# Fitting an antibody to a phage-related protein

A phenylalanine sits in the middle of a largely helical patch on our target, a phage-related protein, offering an aromatic ring amid many charged and polar side chains. The binder is an antibody Fv, with its VH and VL chains each numbered sequentially.

Target sequence: MQKFQTRFLEEADKFISELDSKAAKKIFYNIDLAEQTNDPKLFKKLQNDIWEFRTVFAGLQFRLLAFWDKSDNTDTLVFATHGFIKKVDKVPKNEIDRAVRIKEQYFENKLKK

Starting design: VH: QVQLQESGPGLVKPSETLSLTCTVSGFSVSSHDQHWVRQAPGKGLEWLGVIDTSGKTEYNTPFTSRLTISVDTSKNQFSLKLSSVTAADTAVYYCAREVLLQFDHWGQGTLVTVSS VL: EIVLTQSPDFQSVTPKEKVTITCRASQSVHKLLHWYQQKPDQSPKLLIKHISRLQSGIPSRFSGSGSGTDFTLTINSLEAEDAATYYCQQNFSDQITFGQGTKLEIK

The predicted pose of the binder on its target:
């Protein structure tokens, strides 16, 4: 049973579009599983209400940062802000700050519209 | 503007090799995965194969012994060769570009007839 | 092989009607389900990607939905220019497949 739906913002689309297609397929596969299973190995809370989708493929650790939009009564939405390949044990603070800025812009634009 | 254009002979004799070229413009042929799809008259779409950004290919299983897809980056082209053709290979042949795991742009298609 | 089965094969419809086309996959395609429109004597055109994301330039009367193995393309108020054959396509498997097509005719 699907527990949330994921949408990609512009910078997340750009990241995925630059990946090898097999890596992109693995990321979509893991997002689909995360939407169904509440598995912290796939979708995990970080800080500042930022979450990460986690994918390991071909020895690389892919991350898509994301946030929830629960303001719509019809669906629970998660928006992927951007992606990167993780090279250290922790998600760098600058990536979390980037996701926060994208989240803030999303909600600001939503209020104007 | 992104464009793909198929070219090649419209008539091929049985047992010979069908050979087509797709010329792309508005993007580099090596920046995206490139596909061939065909459609027999009055029938649906049939995926043939792909060449990825590294030059690696994947073919639809029934075609693996007859199909070769290749790329020429200097001409911004990729090509299809289908050997040992029969009348069953008569179709419109399309080239298509993959973006985000779907085909966002297609060529106009070229009809290839296999006939003696 | 992932088989995509569309329904109906053919539908004759009146302009401004709501049209629904279904696509059923033999196994999950994990969000990688797309819809194409093909008008007579033309190449296919991408309408909807990843189940429900409308391609740029496609009118908002088109929408997609579904999950798991069952997917739907909807045209909310059919226009004459929408007469075409519609195909679903999956790209989850390395063996890409299309549905058999649904032909829409006007009137």
């Amino acid at each position: 049973m699907q527990k949330f739906q994921t949408r990609f913002l512009e910078e997340a689309d750009k990241f995925i579009s630059e990946l090898d297609s097999k890596a992109a397929k693995k990321i979509f596969y893991n997002i689909d599983l995360a939407e169904q299973t509440n598995d912290p190995k796939l979708f995990k809370k970080l800080q500042n209400d930022i979450w990460e989708f986690r994918t390991v493929f071909a020895g690389l650790q892919f991350r898509l940062l994301a946030f929830w939009d629960k303001s719509d009564n019809t669906d629970t939405l998660v928006f992927a802000t951007h992606g990167f390949i993780k090279k250290v044990d922790k998600v760098p603070k600058n990536e979390i700050d980037r996701a926060v800025r994208i989240k803030e812009q999303y909600f600001e634009n939503k209020l104007k519209k | 503007q992104v464009q793909l254009q198929e070219s090649g002979p419209g008539l091929v004799k049985p047992s010979e090799t069908l050979s087509l070229t797709c010329t792309v413009s508005g993007f580099s042929v090596s920046s995206h995965d490139q596909h061939w799809v065909r459609q027999a008259p009055g029938k649906g779409l049939e995926w043939l194969g792909v060449i990825d950004t590294s030059g690696k290919t994947e073919y639809n299983t029934p075609f693996t012994s007859r199909l070769t897809i290749s790329v020429d980056t200097s001409k911004n082209q990729f090509s299809l060769k289908l050997s040992s053709v029969t009348a069953a290979d008569t179709a419109v042949y399309y080239c298509a570009r993959e973006v985000l795991l779907q085909f966002d742009h297609w060529g106009q298609g070229t009809l290839v007839t296999v006939s003696s | 092989e992932i088989v995509l089965t569309q329904s109906p094969d053919f539908q004759s419809v009146t302009p401004k009607e709501k049209v629904t086309i279904t696509c059923r996959a033999s196994q999950s395609v994990h969000k990688l389900l797309h819809w194409y429109q093909q008008k007579p004597d033309q190449s296919p055109k991408l309408l909807i990607k990843h189940i429900s994301r409308l391609q740029s330039g496609i009118p908002s009367r088109f929408s997609g939905s579904g999950s798991g193995t069952d997917f739907t393309l909807t045209i909310n108020s059919l226009e004459a220019e929408d007469a075409a054959t519609y195909y679903c396509q999956q790209n989850f498997s390395d063996q890409i497949t299309f549905g058999q097509g649904t032909k829409l005719e006007i009137k």

That phenylalanine is target Phe28, and at the start VH Leu101, VL Leu32 and VL His50 gather around it. Farther out, VL forms salt bridges with target Asp13, Lys22, Lys25 and Glu35.

A script chooses the swaps, and each mutant is built on and compared with the incumbent, the best design so far. All structures and outcomes here are computed predictions, and none has been confirmed by experiment.

1. What does VH Ser54→Lys do? It is predicted to strengthen binding, and the mutant becomes the incumbent. Neither the small serine nor the long, positive lysine keeps a steady contact with the target from this CDR-H2 position, so the contacts do not explain the gain.

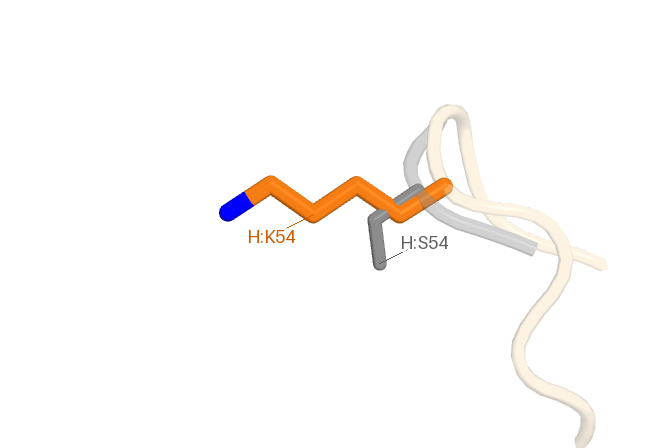
VH Ser54→Lys, with the old side chain gray and the new one orange; target residues, blue in close-ups, are too distant to appear here. The close-ups each come from a single predicted structure, whose polar contacts are dashed; some don't hold up in repeat predictions, and the text doesn't count them.

2. How does VL His50→Trp fare? It comes out far behind in the prediction and is dropped. The histidine in CDR-L2 rests against target Phe28, while tryptophan keeps that contact and also reaches target Asp13. Touching more of the target is evidently not enough. The double ring may be too bulky here, or a poor neighbor for a carboxylate.

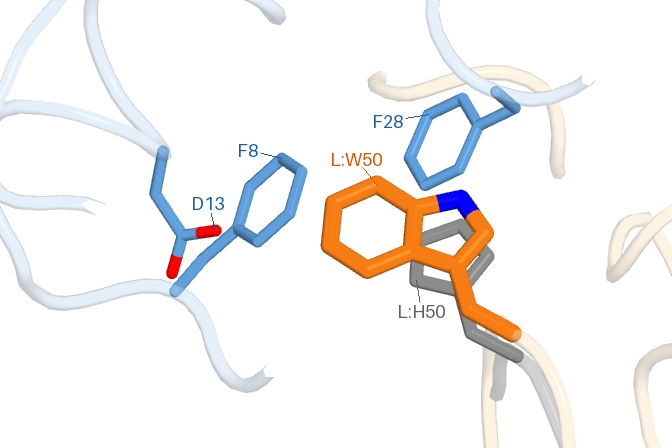
VL His50→Trp beside target Phe8, Asp13 and Phe28.

3. What happens with VH Val99→Tyr? The modelled interface improves, and the swap is carried forward. Valine at this CDR-H3 position has no steady partner on the target, whereas tyrosine lies against target Ser17. The longer side chain probably covers surface that valine cannot reach.

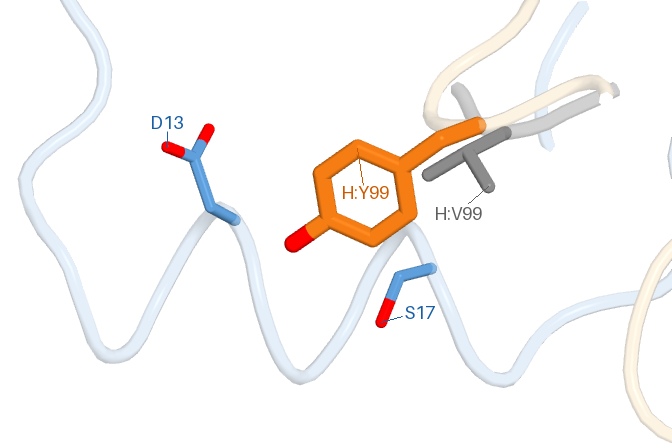
VH Val99→Tyr with target Asp13 and Ser17.

4. What about VL His30→Trp + VL Arg53→Tyr? The pair is expected to hurt badly, and the incumbent stays. His30 in CDR-L1 had nestled against target Tyr29 and Asp32, hydrogen bonding to the latter, while Arg53 in CDR-L2 had formed a salt bridge with target Asp13. The mutant cannot be placed on the target with confidence, so its contacts are unknown. Taking the partners from both aspartates is a plausible cause, but neither swap can be blamed alone.

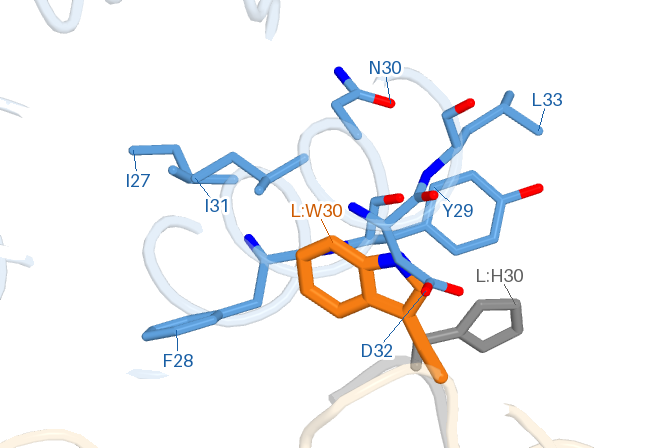
VL His30→Trp, laid onto the earlier design's pose, near target residues including Phe28, Tyr29 and Asp32.

5. Does VH Lys56→Ser make a difference? Predicted binding stays about the same, and the swap is not kept. Neither residue engages the target steadily from this spot in CDR-H2, which fits the indifference to a lost positive charge.

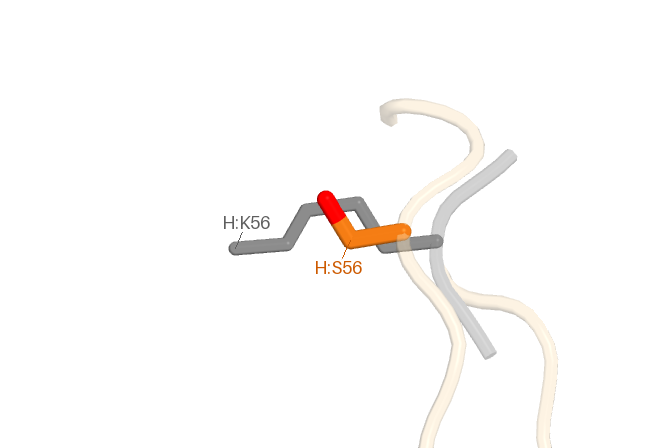
VH Lys56→Ser, with no target residue near enough to draw.

6. Where does VH Glu98→Gln + VL Arg53→Thr land? It finishes level in the prediction, so the incumbent remains. In CDR-H3, glutamine turns a glancing contact with target Ser21 into a hydrogen bond, and VH Asp33 regains its own bond to that serine. Meanwhile, threonine gives up the salt bridge to target Asp13 and only grazes target Arg7, and VL Asn91 loses a backbone hydrogen bond with target Lys25. Gains and losses may cancel, though the pair cannot establish that.

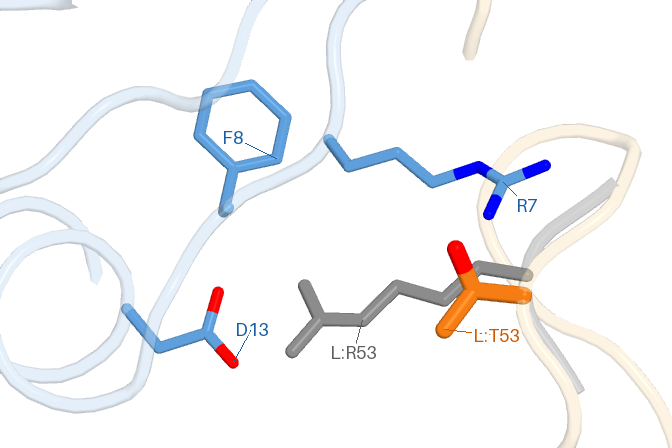
VL Arg53→Thr with target Arg7, Phe8 and Asp13.

7. What follows from VH Leu100→Arg? The modelled interface deteriorates sharply, and leucine stays. This CDR-H3 leucine spans target Asp13, Ile16 and Ser17, but arginine retains only Ser17 and forms no salt bridge with the aspartate. VL Phe92, Ser93 and Asp94 also lose their polar links to target Lys25. A branched, nonpolar side chain seems to suit the surface around Ile16, and replacing it may shift how the whole Fv sits.

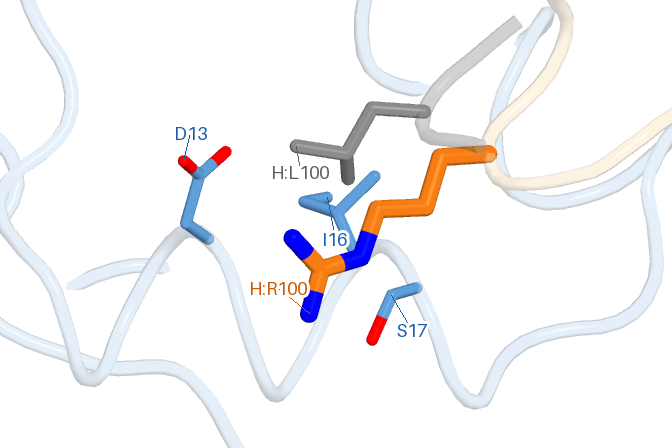
VH Leu100→Arg alongside target Asp13, Ile16 and Ser17.

8. How does VH Leu101→Ser compare? It is predicted to weaken binding greatly and is discarded. Leucine reaches from CDR-H3 across target Ser21, Ala24, Lys25 and Phe28, which line one face of a helix. Serine holds only Lys25. Hydrogen bonds appear elsewhere, but other contacts slip, including that of VH Leu100 with target Asp13. Serine is probably too small and polar to cover the greasy patch formed by Ala24 and Phe28.

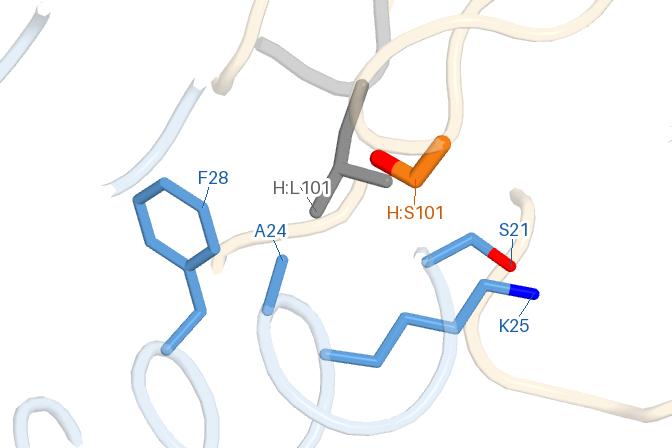
VH Leu101→Ser with target Ser21, Ala24, Lys25 and Phe28.

9. What comes of VH Leu100→Ser + VL His50→Ile? The mutant falls behind in the prediction, and neither swap is kept. Isoleucine meets target Phe28 as histidine did, but serine lets go of target Asp13 and Ile16, keeping just Ser17. The backbone hydrogen bonds from VL Phe92 and Ser93 to target Lys25 also vanish. The resemblance to the arginine mutant suggests that the missing leucine matters, although the isoleucine's share is unknown.

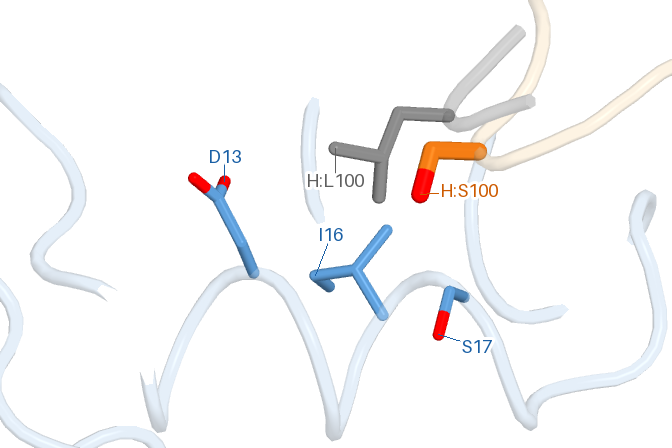
VH Leu100→Ser near target Asp13, Ile16 and Ser17.

10. And VH Leu101→Ile? The modelled interface is about as good as before, so the incumbent keeps its leucine. Isoleucine loses target Ser21 but still covers Ala24, Lys25 and Phe28. Set beside the serine result, this suggests that nonpolar bulk of about this size matters more than where the side chain branches.

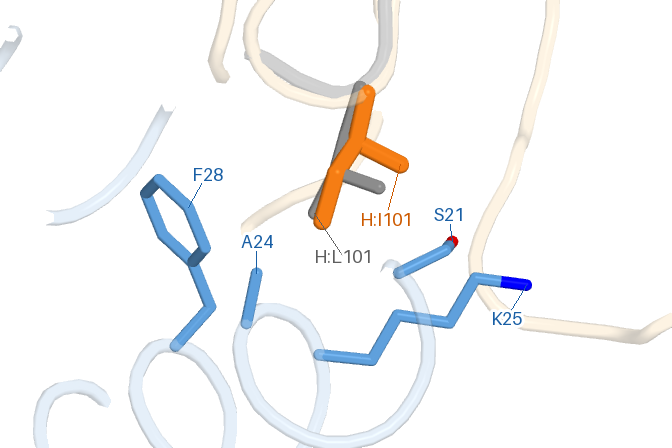
VH Leu101→Ile beside target Ser21, Ala24, Lys25 and Phe28.

11. What is the effect of VH Asp33→Gln + VH Leu100→His? Predicted binding weakens a great deal, and both swaps are dropped. Glutamine in CDR-H1 hydrogen bonds to target Ser21, which the incumbent's aspartate only brushes. Histidine, however, keeps target Ser17 while losing Asp13 and Ile16, and the same VL backbone bonds to target Lys25 disappear again. The two swaps cannot be separated, but every replacement of VH Leu100 so far shares this pattern.

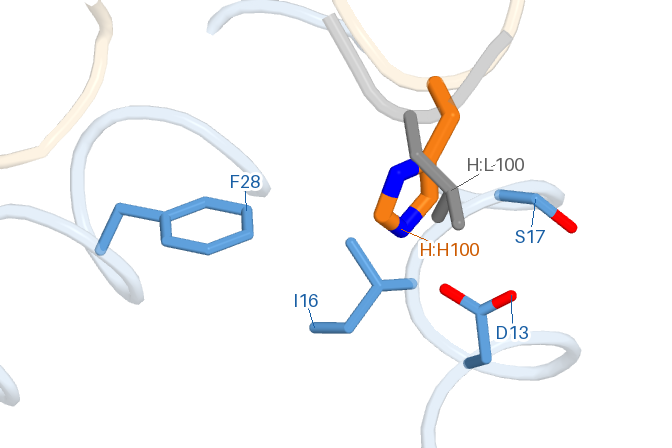
VH Leu100→His with target Asp13, Ile16, Ser17 and Phe28.

12. How does VH Glu98→Gln + VL Ser28→Lys turn out? It comes out ahead in the prediction and becomes the incumbent. As in mutant 6, VH Gln98 and Asp33 both hydrogen bond to target Ser21, while VL Asn91 loses its backbone bond with target Lys25. In CDR-L1, the lysine trades serine's faint contact with target Asp32 for an equally faint one with Gln36. A neutral amide may suit Ser21 better than a second acid, and a positive charge may complement the acidic end of the helix, but neither swap is tested alone.

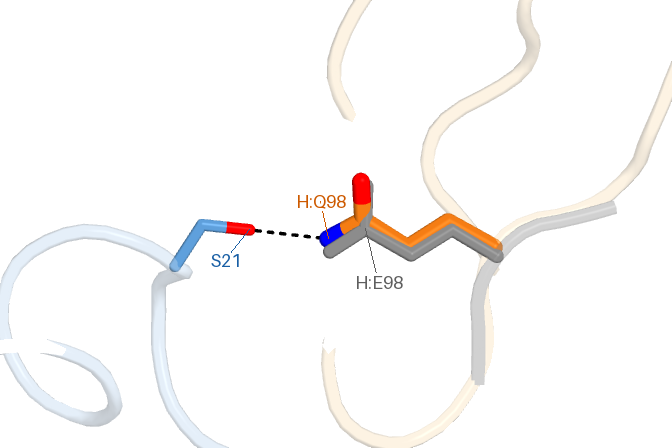
VH Glu98→Gln next to target Ser21.

13. What does VH Leu101→Tyr + VL Lys31→Val bring? This mutant is expected to hurt severely and is set aside. The leucine had covered the helix from target Ser21 to Phe28. The CDR-L1 lysine had lain along target Phe28, Ile31 and Asp32, ending in a salt bridge to Glu35. No reliable arrangement emerges for the mutant complex. Tyrosine may be too large, and valine has neither lysine's reach nor its charge, so either or both could be responsible.

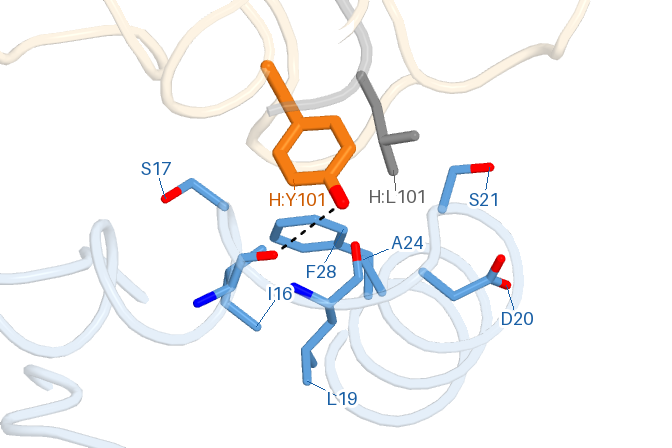
VH Leu101→Tyr, laid onto the earlier design's pose, among target residues including Ser21, Ala24 and Phe28.

14. Does VL Asp94→Asn change anything? The prediction is essentially a tie, and aspartate stays. Its salt bridge from CDR-L3 to target Lys25 fades to a light touch with the neutral asparagine. VL Asn91 recovers its backbone bond with that lysine, while VH Lys56 comes near the similarly charged target Lys22. Either the salt bridge is worth little or the recovered bond offsets its loss.

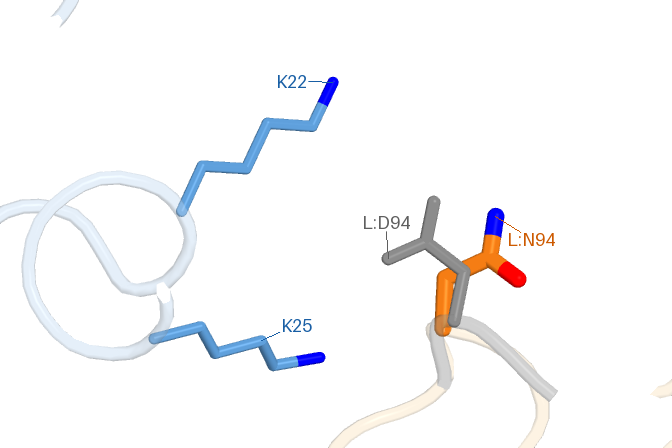
VL Asp94→Asn with target Lys22 and Lys25.

15. Where does VL Leu32→Val leave things? It is expected neither to help nor to hurt, and is not adopted. Leucine in CDR-L1 touches target Lys25 and Phe28, while the shorter valine reaches only Phe28. VL Asn91 and Phe92 pick up contacts with Lys25, so these neighbors may make up the difference.

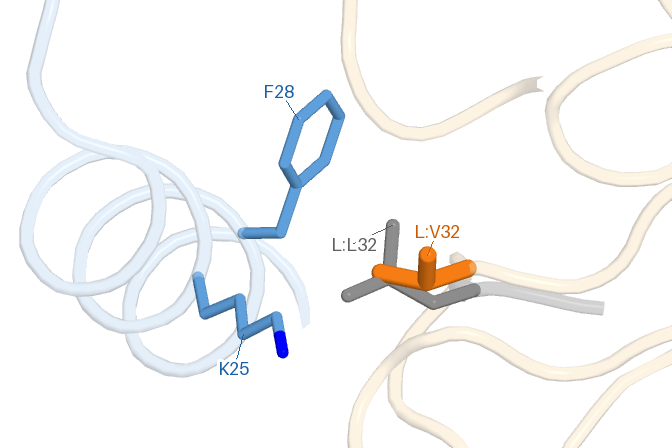
VL Leu32→Val near target Lys25 and Phe28.

16. What about VL Ser93→Asn? Modelled binding holds steady, and the incumbent is unchanged. Both residues hydrogen bond to target Lys25 through the backbone of CDR-L3, an interaction that need not depend on a particular side chain.

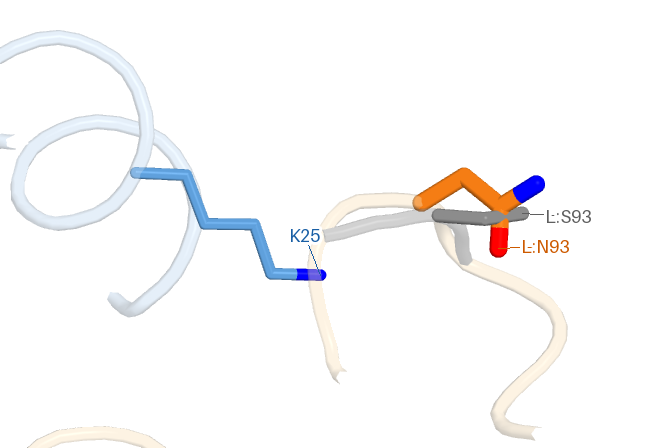
VL Ser93→Asn beside target Lys25.

17. How does VL Ser93→Asp do? It too draws level in the prediction, so serine remains. The backbone bond to target Lys25 gives way to a marginal contact, and the new negative charge forms no salt bridge. Together with the asparagine result, this suggests that little depends on that single bond.

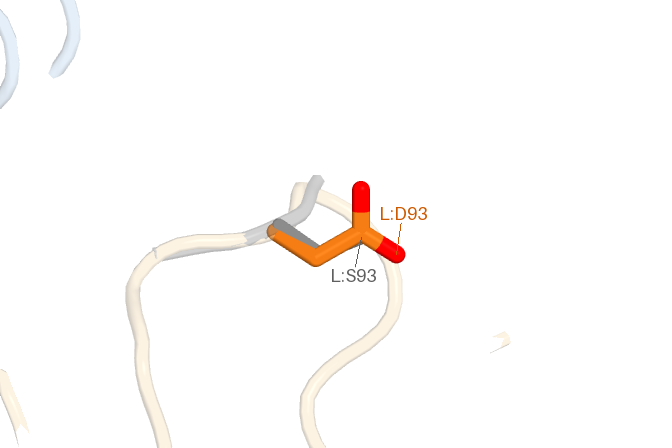
VL Ser93→Asp, with no target residue close enough to show.

The best design overall is mutant 12, which carries VH Ser54→Lys + VH Glu98→Gln + VH Val99→Tyr + VL Ser28→Lys. It comes out far ahead of the start in the prediction, and its interface is modelled with confidence.

Final design: VH: QVQLQESGPGLVKPSETLSLTCTVSGFSVSSHDQHWVRQAPGKGLEWLGVIDTKGKTEYNTPFTSRLTISVDTSKNQFSLKLSSVTAADTAVYYCARQYLLQFDHWGQGTLVTVSS VL: EIVLTQSPDFQSVTPKEKVTITCRASQKVHKLLHWYQQKPDQSPKLLIKHISRLQSGIPSRFSGSGSGTDFTLTINSLEAEDAATYYCQQNFSDQITFGQGTKLEIK

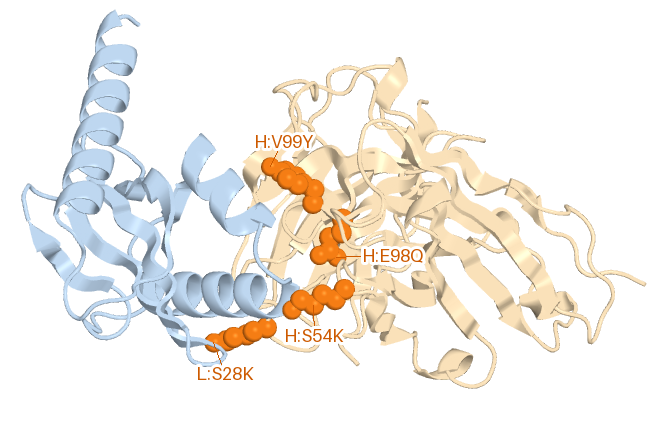
The whole final complex, with the target pale blue, the binder pale orange and the side chains that differ from the start as orange spheres.

So what does this target want from a binder? The predictions favor two medium-sized nonpolar side chains in CDR-H3: leucine at VH 100 against target Ile16 and its neighbors, and leucine or isoleucine at VH 101 over target Ala24, Lys25 and Phe28. Beside them, they favor tyrosine at VH 99, which reaches target Ser17. The best design also offers VH Asp33 and Gln98 as hydrogen bond partners for target Ser21, though the glutamine's gain comes only in company with VL Lys28. Lysine at VH 54 is favored for reasons the contacts leave open.

On VL, the predictions favor histidine over tryptophan at position 50, next to target Phe28. Keeping VL His30 and Lys31 opposite target Asp32 and Glu35 looks prudent, although that evidence comes from paired swaps. VH 56 and VL 32, 93 and 94 tolerate the changes tried without gaining from them. Above all, the predictions argue against polar or charged replacements for the two VH leucines, and for caution in putting large aromatic rings where a side chain already fits the target.